# A nanobody against an Actinomycetes carboxypeptidase

The binder covered a patch of β-strands and adjoining loops on a carboxypeptidase from Actinomycetes, possibly a single domain of that enzyme. Lysines, an arginine and an aspartate shared this surface with prolines and small polar residues. All structures and binding effects described here were computed, and none was measured.

Target sequence: MATQTYTVNAWTPKGFYQPIDMGGVLNTVKAGSTVPAKFELFAGATELTDTSVVSMGVRPIQCSLLAVQDSIDITATGNTSLRYDSTGGQYIYNWKTPNMPGSCFQLTMTAADGSHIDANFKLK

Starting nanobody: QVQLQESGGGLVQAGGSLRLSCAASGSIDSDDVLTWYRQAPGKQREWVATMFDAGHKAYASSVEGRFTLSRDNAKNTVYLQMNSLKPEDTAVYYCNLDTESGSYWGQGTQVTVSS

Predicted complex (target, then binder):
């Protein structure tokens, strides 16, 4: 008989907050512009603030399919950093988009418990 | 650091207009992003509008068509022109500047719209 440890608490991400649109739509932004991706992360009622439990990723997607390609291509770009803004009470990832007009990307936040949120972008 | 100062709030009748200013203590870089939020007593902070670098703008659906962002780079100031004000626009309005070095907040300016 195998002994199992059961973990029942999943973290709850909230965001990415406006002006980023969620739900699979493409956010159109000027190529090379900075997108401040803001979000919160909760373990039950407790807000998490440690940046070490969050991973940010950017990968190319096909604009016409709005889907991530099967291959895993993660591109971290330029002058970007993840912070917890204690004044605003939220995580911030300032994503400097590449100067690639016409290209589409997916921004993903992945938490250490495996939960994630995604937003899709088209650069113009 | 950057210091932000909001101004232009006040009391106005419904249907009236106000222009809020967010002045920065230093240059606002072309890559910096300025956002207006508002918060009514006992409510969560609500996103109002964002000016991205190069002048791209986004608005919350509740204010689109009534509120307009503009920028004066010589004065390091972003404006929020608020027209057709409604009692539900009553709140403290905050500006927030996101830069490579950090995220900065003003102290807020009160807007009160009487019916």
């Amino acid at each position: 008989m195998a002994t199992q440890t059961y973990t029942v608490n999943a973290w709850t991400p909230k965001g990415f907050y406006q002006p980023i649109d969620m739900g699979g739509v493409l956010n159109t932004v000027k190529a090379g512009s900075t997108v401040p991706a803001k979000f919160e992360l909760f373990a039950g009622a407790t807000e998490l603030t440690d940046t070490s439990v969050v991973s940010m990723g950017v990968r190319p997607i096909q604009c016409s399919l709005l889907a991530v390609q099967d291959s895993i291509d993660i591109t971290a770009t330029g002058n970007t950093s993840l912070r917890y803004d204690s004044t605003g009470g939220q995580y911030i990832y300032n994503w400097k988009t590449p100067n690639m007009p016409g290209s589409c990307f997916q921004l993903t936040m992945t938490a250490a418990d495996g939960s994630h949120i995604d937003a899709n972008f088209k650069l113009k | 650091q950057v210091q932000l100062q909001e101004s232009g709030g006040g009391l106005v009748q419904a249907g009236g207009s106000l222009r809020l200013s967010c002045a920065a203590s230093g240059s606002i870089d072309s890559d910096d992003v300025l956002t207006w939020y508002r918060q009514a007593p006992g409510k969560q902070r609500e996103w109002v509008a964002t000016m991205f670098d190069a002048g791209h703008k986004a608005y919350a659906s509740s204010v689109e068509g009534r509120f307009t962002l503009s920028r004066d780079n010589a004065k390091n100031t972003v404006y929020l022109q608020m027209n057709s004000l409604k009692p539900e626009d009553t709140a403290v309005y905050y500006c927030n500047l996101d830069t490579e070095s950090g995220s900065y907040w003003g102290q807020g300016t009160q807007v009160t719209v009487s019916s």

Numbering runs sequentially along each chain and follows no antibody scheme. At the start, the binder's CDR3 lay against target K38, R83, D85 and N94, while CDR1 reached target P36 and K96. CDR2 and the framework covered target Q18, P19, K30, T87 and G88. Each mutant was built on and compared with the parent sequence, the best design up to that point.

## 1. E100→P

E100→P, in CDR3, was predicted to stabilize the complex. Both the glutamate and the proline hydrogen-bonded to target R83 through the backbone, so the contacts did not explain the gain. Proline may have stiffened the loop in a suitable shape. This mutant became the parent sequence.

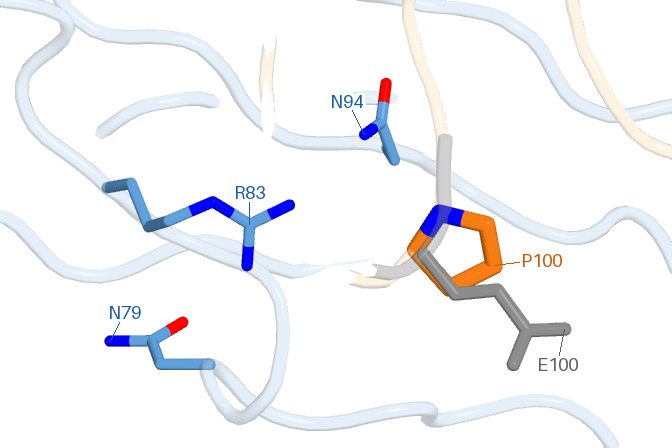
E100→P near target N79, R83 and N94, with the old side chain in gray, the new one in orange and target residues in blue. The close-ups each come from a single predicted structure, whose polar contacts are dashed; the text follows the consensus of the predictions, so the two can differ.

## 2. T99→Y

T99→Y was computed to be strongly unfavorable. The CDR3 threonine had made a backbone hydrogen bond to target N94, whereas the mutant could not be placed reliably on the target. An aromatic ring was perhaps too bulky where the loop ran so close to the strand. T99 stayed.

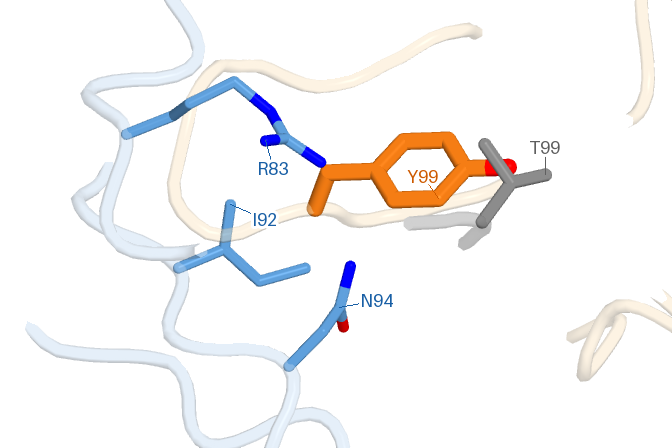
T99→Y, laid onto the parent's pose, beside target R83, I92 and N94.

## 3. P100→A + S101→K

Together, P100→A + S101→K were predicted to diminish binding sharply. In CDR3, P100 had bonded to target R83 through its backbone and S101 had grazed the same arginine; the mutant had no dependable binding mode. A looser loop or a lysine repelled by R83 could have been responsible. Neither edit was kept.

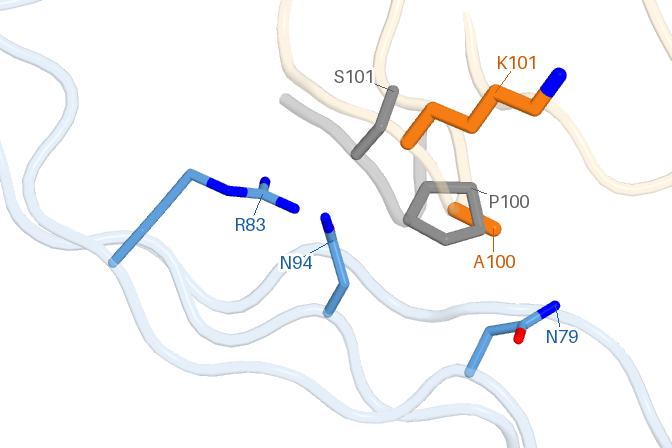
P100→A + S101→K with target N79, R83 and N94.

## 4. G102→D

G102→D was predicted to boost binding greatly. The CDR3 glycine had only brushed target R83, but the aspartate formed a backbone hydrogen bond to it, and binder S103 gained a hydrogen bond to R83 too. Binder D98 lost its packing on target P36 and came close to the like-charged target D85. Replacing a flexible glycine plausibly settled the loop against the arginine, outweighing those costs. The mutant became the parent sequence.

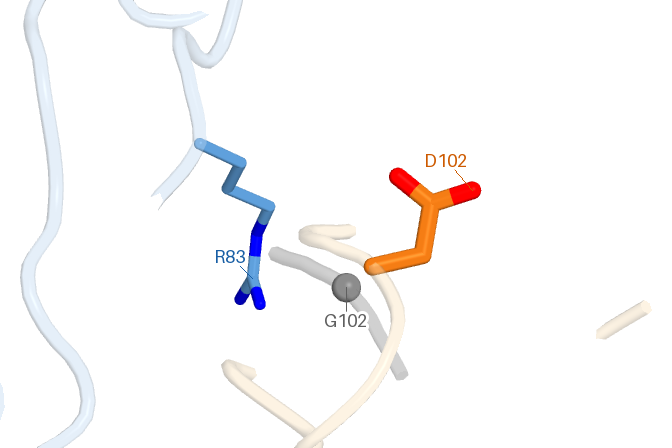
G102→D next to target R83.

## 5. T35→I + P100→Y

The pair T35→I + P100→Y was predicted to destabilize the complex severely. T35, in CDR1, had made only marginal contact with target K38, while P100 in this parent packed on target N79 and formed backbone hydrogen bonds to target S81 and R83. The mutant's placement was uncertain, and either larger side chain might have disturbed the fit. Both edits were dropped.

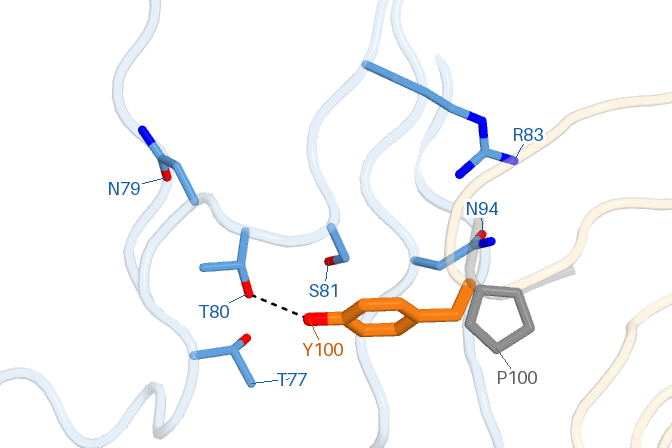
P100→Y among target T77, N79, T80, S81, R83 and N94.

## 6. D102→E

D102→E left predicted binding essentially unchanged. Glutamate preserved the backbone hydrogen bond to target R83, suggesting that side-chain length mattered little here. A salt bridge appeared between binder D53 and target K96 without an evident net benefit. The parent sequence kept D102.

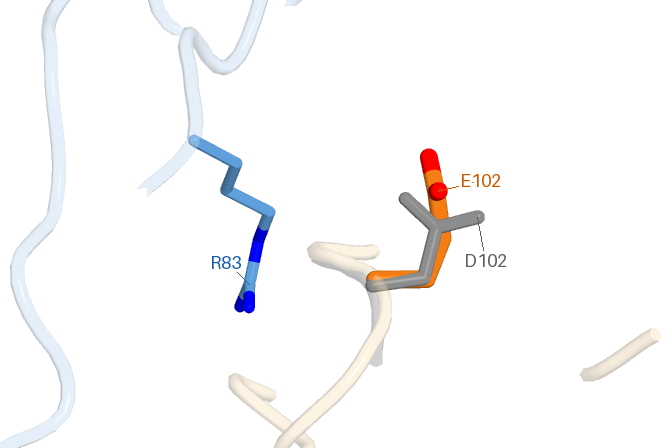
D102→E next to target R83.

## 7. T35→I + D102→G

T35→I + D102→G was computed to be highly unfavorable. The edits replaced the threonine at the edge of target K38 and the aspartate whose backbone held target R83, and no trustworthy pose emerged. Glycine at 102 had supported a pose in earlier designs, which cast suspicion on the isoleucine, although that edit was not tested alone. The mutant was set aside.

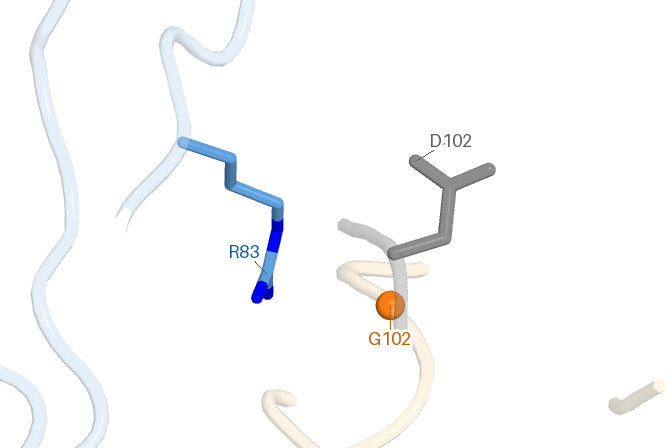
D102→G next to target R83.

## 8. N96→Y

With N96→Y, at the base of CDR3, binding was predicted to diminish markedly. The asparagine's hydrogen bond to target K38 gave way to packing by the ring, and framework R45 lost both its hydrogen bond and its packing with target G88. Binder D98 regained target P36 and moved away from target D85, which did not compensate. The ring probably displaced its neighbors while depriving the lysine of a polar partner. N96 was retained.

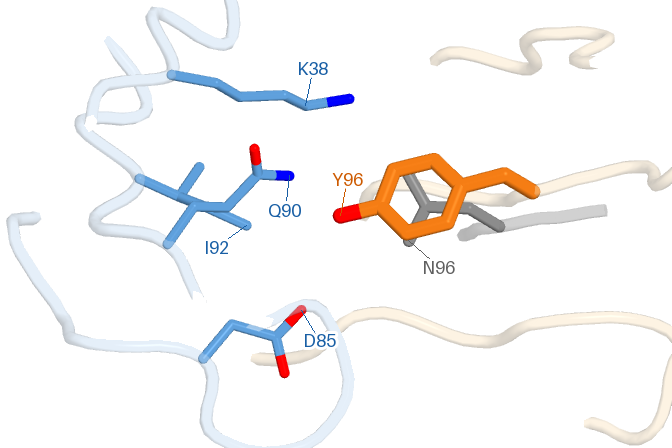
N96→Y with target K38, D85, Q90 and I92.

## 9. D31→T + D98→S

A large destabilization of the complex was predicted for D31→T + D98→S. In CDR1, D31 had formed a salt bridge with target K96 and a hydrogen bond to target N79. In CDR3, D98 had paired with target K38 and packed on target I92. The mutant yielded no convincing pose, plausibly because neutral side chains could not replace these charge pairs, though each edit's share was unknown. Both aspartates stayed.

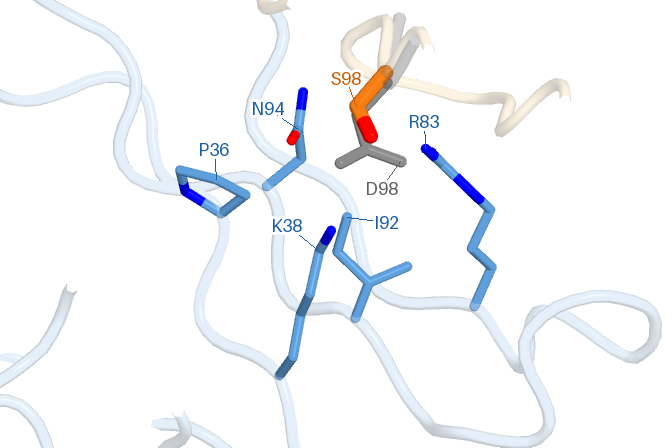
D98→S, laid onto the parent's pose, with target P36, K38, R83, I92 and N94.

## 10. G55→S + H56→S

G55→S + H56→S, in CDR2, was computed to be favorable. G55 had lacked any lasting target contact, whereas S55 hydrogen-bonded to target K30. Position 56 remained peripheral, trading light contact with target T28 and K124 for light contact with K30. Binder D98 also gained a backbone hydrogen bond to target N94. A small hydroxyl side chain is a reasonable partner for an exposed lysine, but the gain could be credited only to the pair. Both edits entered the parent sequence.

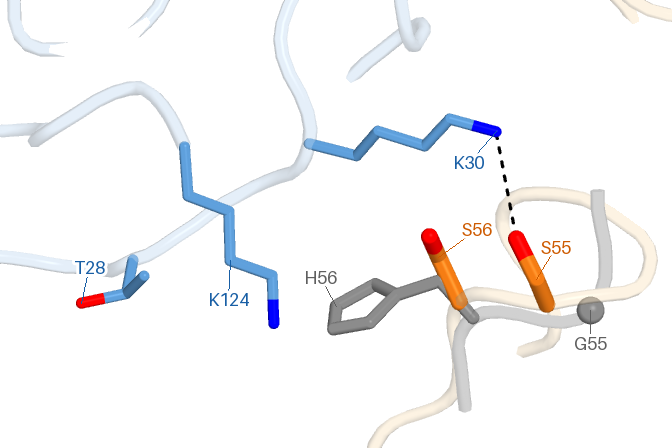
G55→S + H56→S near target T28, K30 and K124.

## 11. D102→G

On its own, D102→G was predicted to diminish binding. Position 102 lost its backbone hydrogen bond to target R83, binder S103 switched its hydrogen bond from R83 to target D85, and binder D98 lost its backbone bond to target N94. A hydrogen bond from binder D31 to target N79 and relief of D98's repulsion with D85 did not make up for this. The reversal supported the idea that glycine left the loop too flexible. D102 remained.

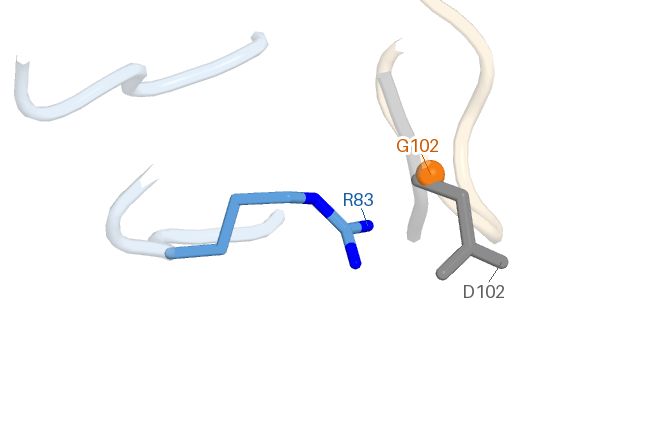
D102→G next to target R83.

## 12. D31→N + D98→E

D31→N + D98→E was predicted to destabilize the complex substantially. N31 lost the salt bridge to target K96 and only skimmed target G32, T34 and K96. E98 kept salt bridges to target K38 and R83 and added packing on target P36 and K38, but lost the backbone bond to target N94. Binder S55 also let go of target K30. The missing charge at 31, the extra length at 98, or both may have shifted the binder. Neither edit was carried forward.

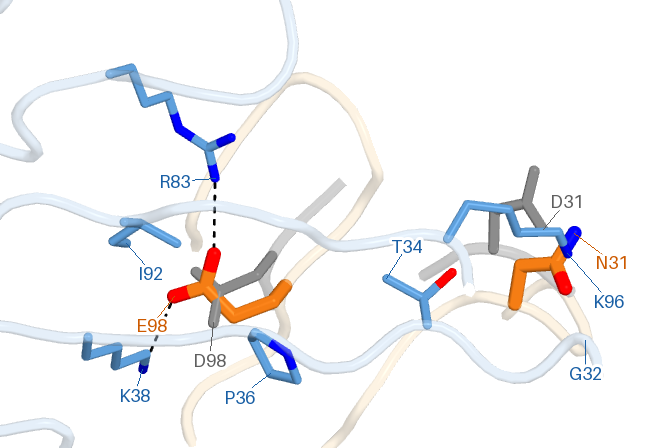
D31→N + D98→E with target G32, T34, P36, K38, R83, I92 and K96.

## 13. D102→Q

D102→Q was computed to be about neutral. Uncharged glutamine held the same backbone hydrogen bond to target R83. Since aspartate, glutamate and glutamine performed alike, their advantage over glycine seemed to lie in backbone shape more than in charge. The parent sequence was unchanged.

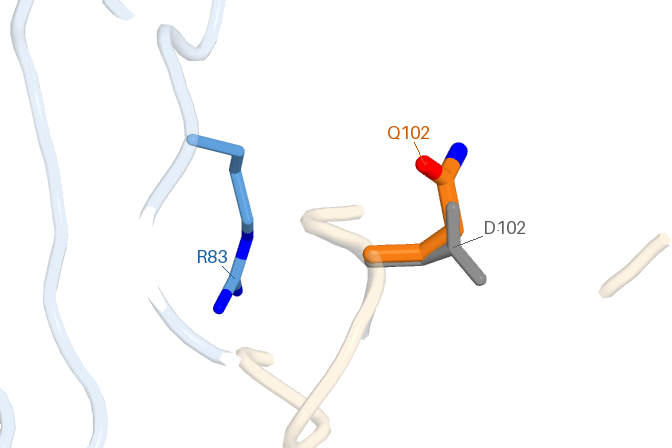
D102→Q next to target R83.

## 14. P100→E

P100→E made no appreciable difference to predicted binding. The backbone hydrogen bond to target R83 persisted. Proline's earlier advantage therefore appeared to depend on context, and with glycine gone from 102 the loop may have needed less stiffening. P100 was kept.

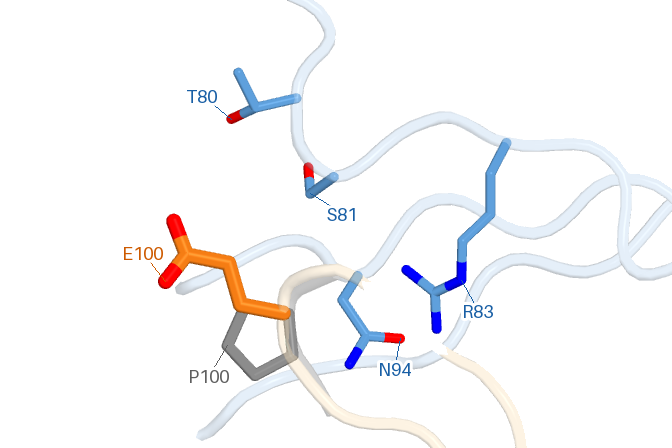
P100→E with target T80, S81, R83 and N94.

## 15. T50→P + D98→S

For T50→P + D98→S, the computed effect was strongly unfavorable. T50, in CDR2, had packed on target P19, and D98 had bridged target K38 and R83 while contacting target I92 and N94. The mutant could not be positioned with any certainty. Serine removed a central charge and proline may have distorted the binder's strand, so either could have sufficed. The edits were discarded.

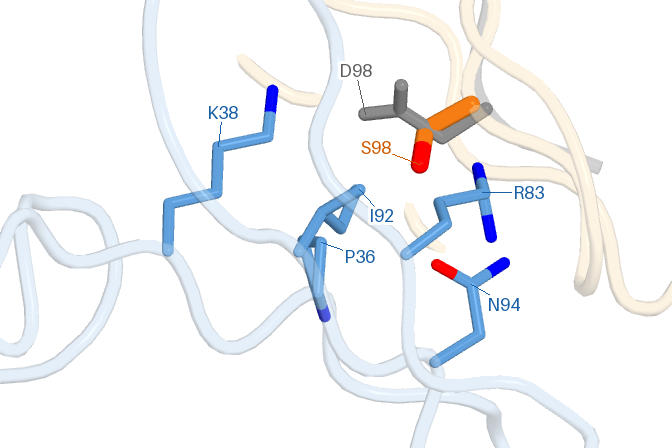
D98→S, laid onto the parent's pose, with target P36, K38, R83, I92 and N94.

## 16. V33→H

V33→H, in CDR1, was predicted to diminish binding considerably. Valine had packed on target T34 and P36; histidine still touched P36 and added a hydrogen bond to the T34 backbone. However, binder D31 lost its packing on target K96, F52 lost its packing on target P36, and S55 lost its bond to target K30. The larger ring seemed to gain a local bond by pushing nearby residues off the surface. V33 stayed.

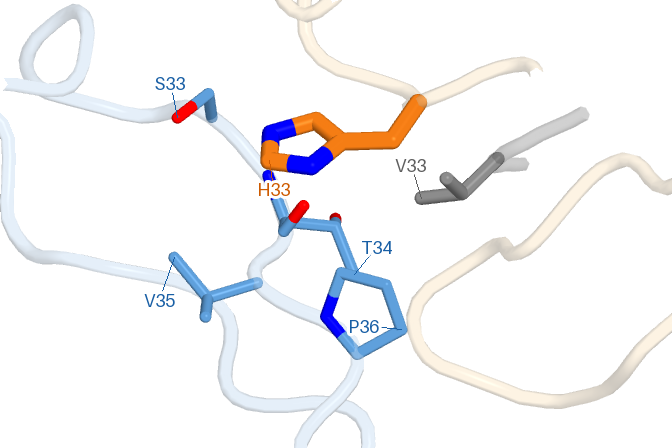
V33→H against target S33, T34, V35 and P36.

## What this target wants from a binder

The best design was mutant 10, carrying G55→S + H56→S + E100→P + G102→D. It was predicted to bind far better than the start, with a confidently modelled interface.

Final nanobody: QVQLQESGGGLVQAGGSLRLSCAASGSIDSDDVLTWYRQAPGKQREWVATMFDASSKAYASSVEGRFTLSRDNAKNTVYLQMNSLKPEDTAVYYCNLDTPSDSYWGQGTQVTVSS

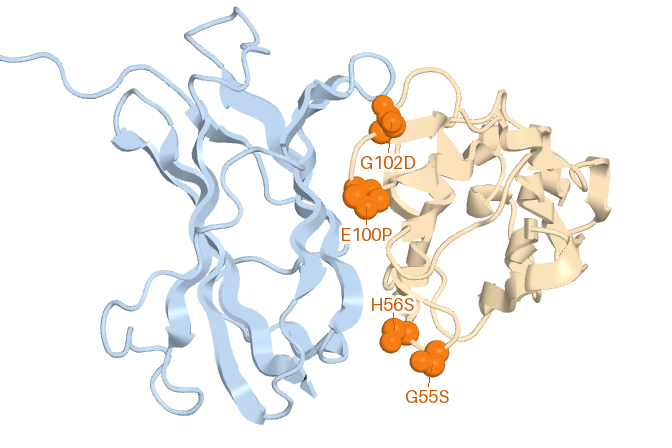
The final complex, with the target in pale blue, the binder in pale orange and side chains that differ from the start as orange spheres.

The predictions favored acidic and small polar partners for the target's basic residues. Binder D98 paired with target K38 and R83, binder D31 with target K96, and binder S55 with target K30, while binder N96 and Y37 also hydrogen-bonded to K38. The evidence for positions 31, 55 and 98 came only from paired edits.

They also favored a CDR3 whose backbone lay close to target R83 and N94. That meant a compact T99, proline or glutamate at 100, and aspartate, glutamate or glutamine at 102. Around this core, binder V33, W47, T50 and F52 packed over target P19 or P36, and binder R45 and W105 held the target loop around G88. Of those, only V33 was varied alone.

The predictions argued against glycine at binder position 102, bulky rings at 33, 96 and 99, and combinations that removed the charge at 31 or 98. Added hydrogen bonds or packing were not favorable when they came at the expense of neighboring contacts.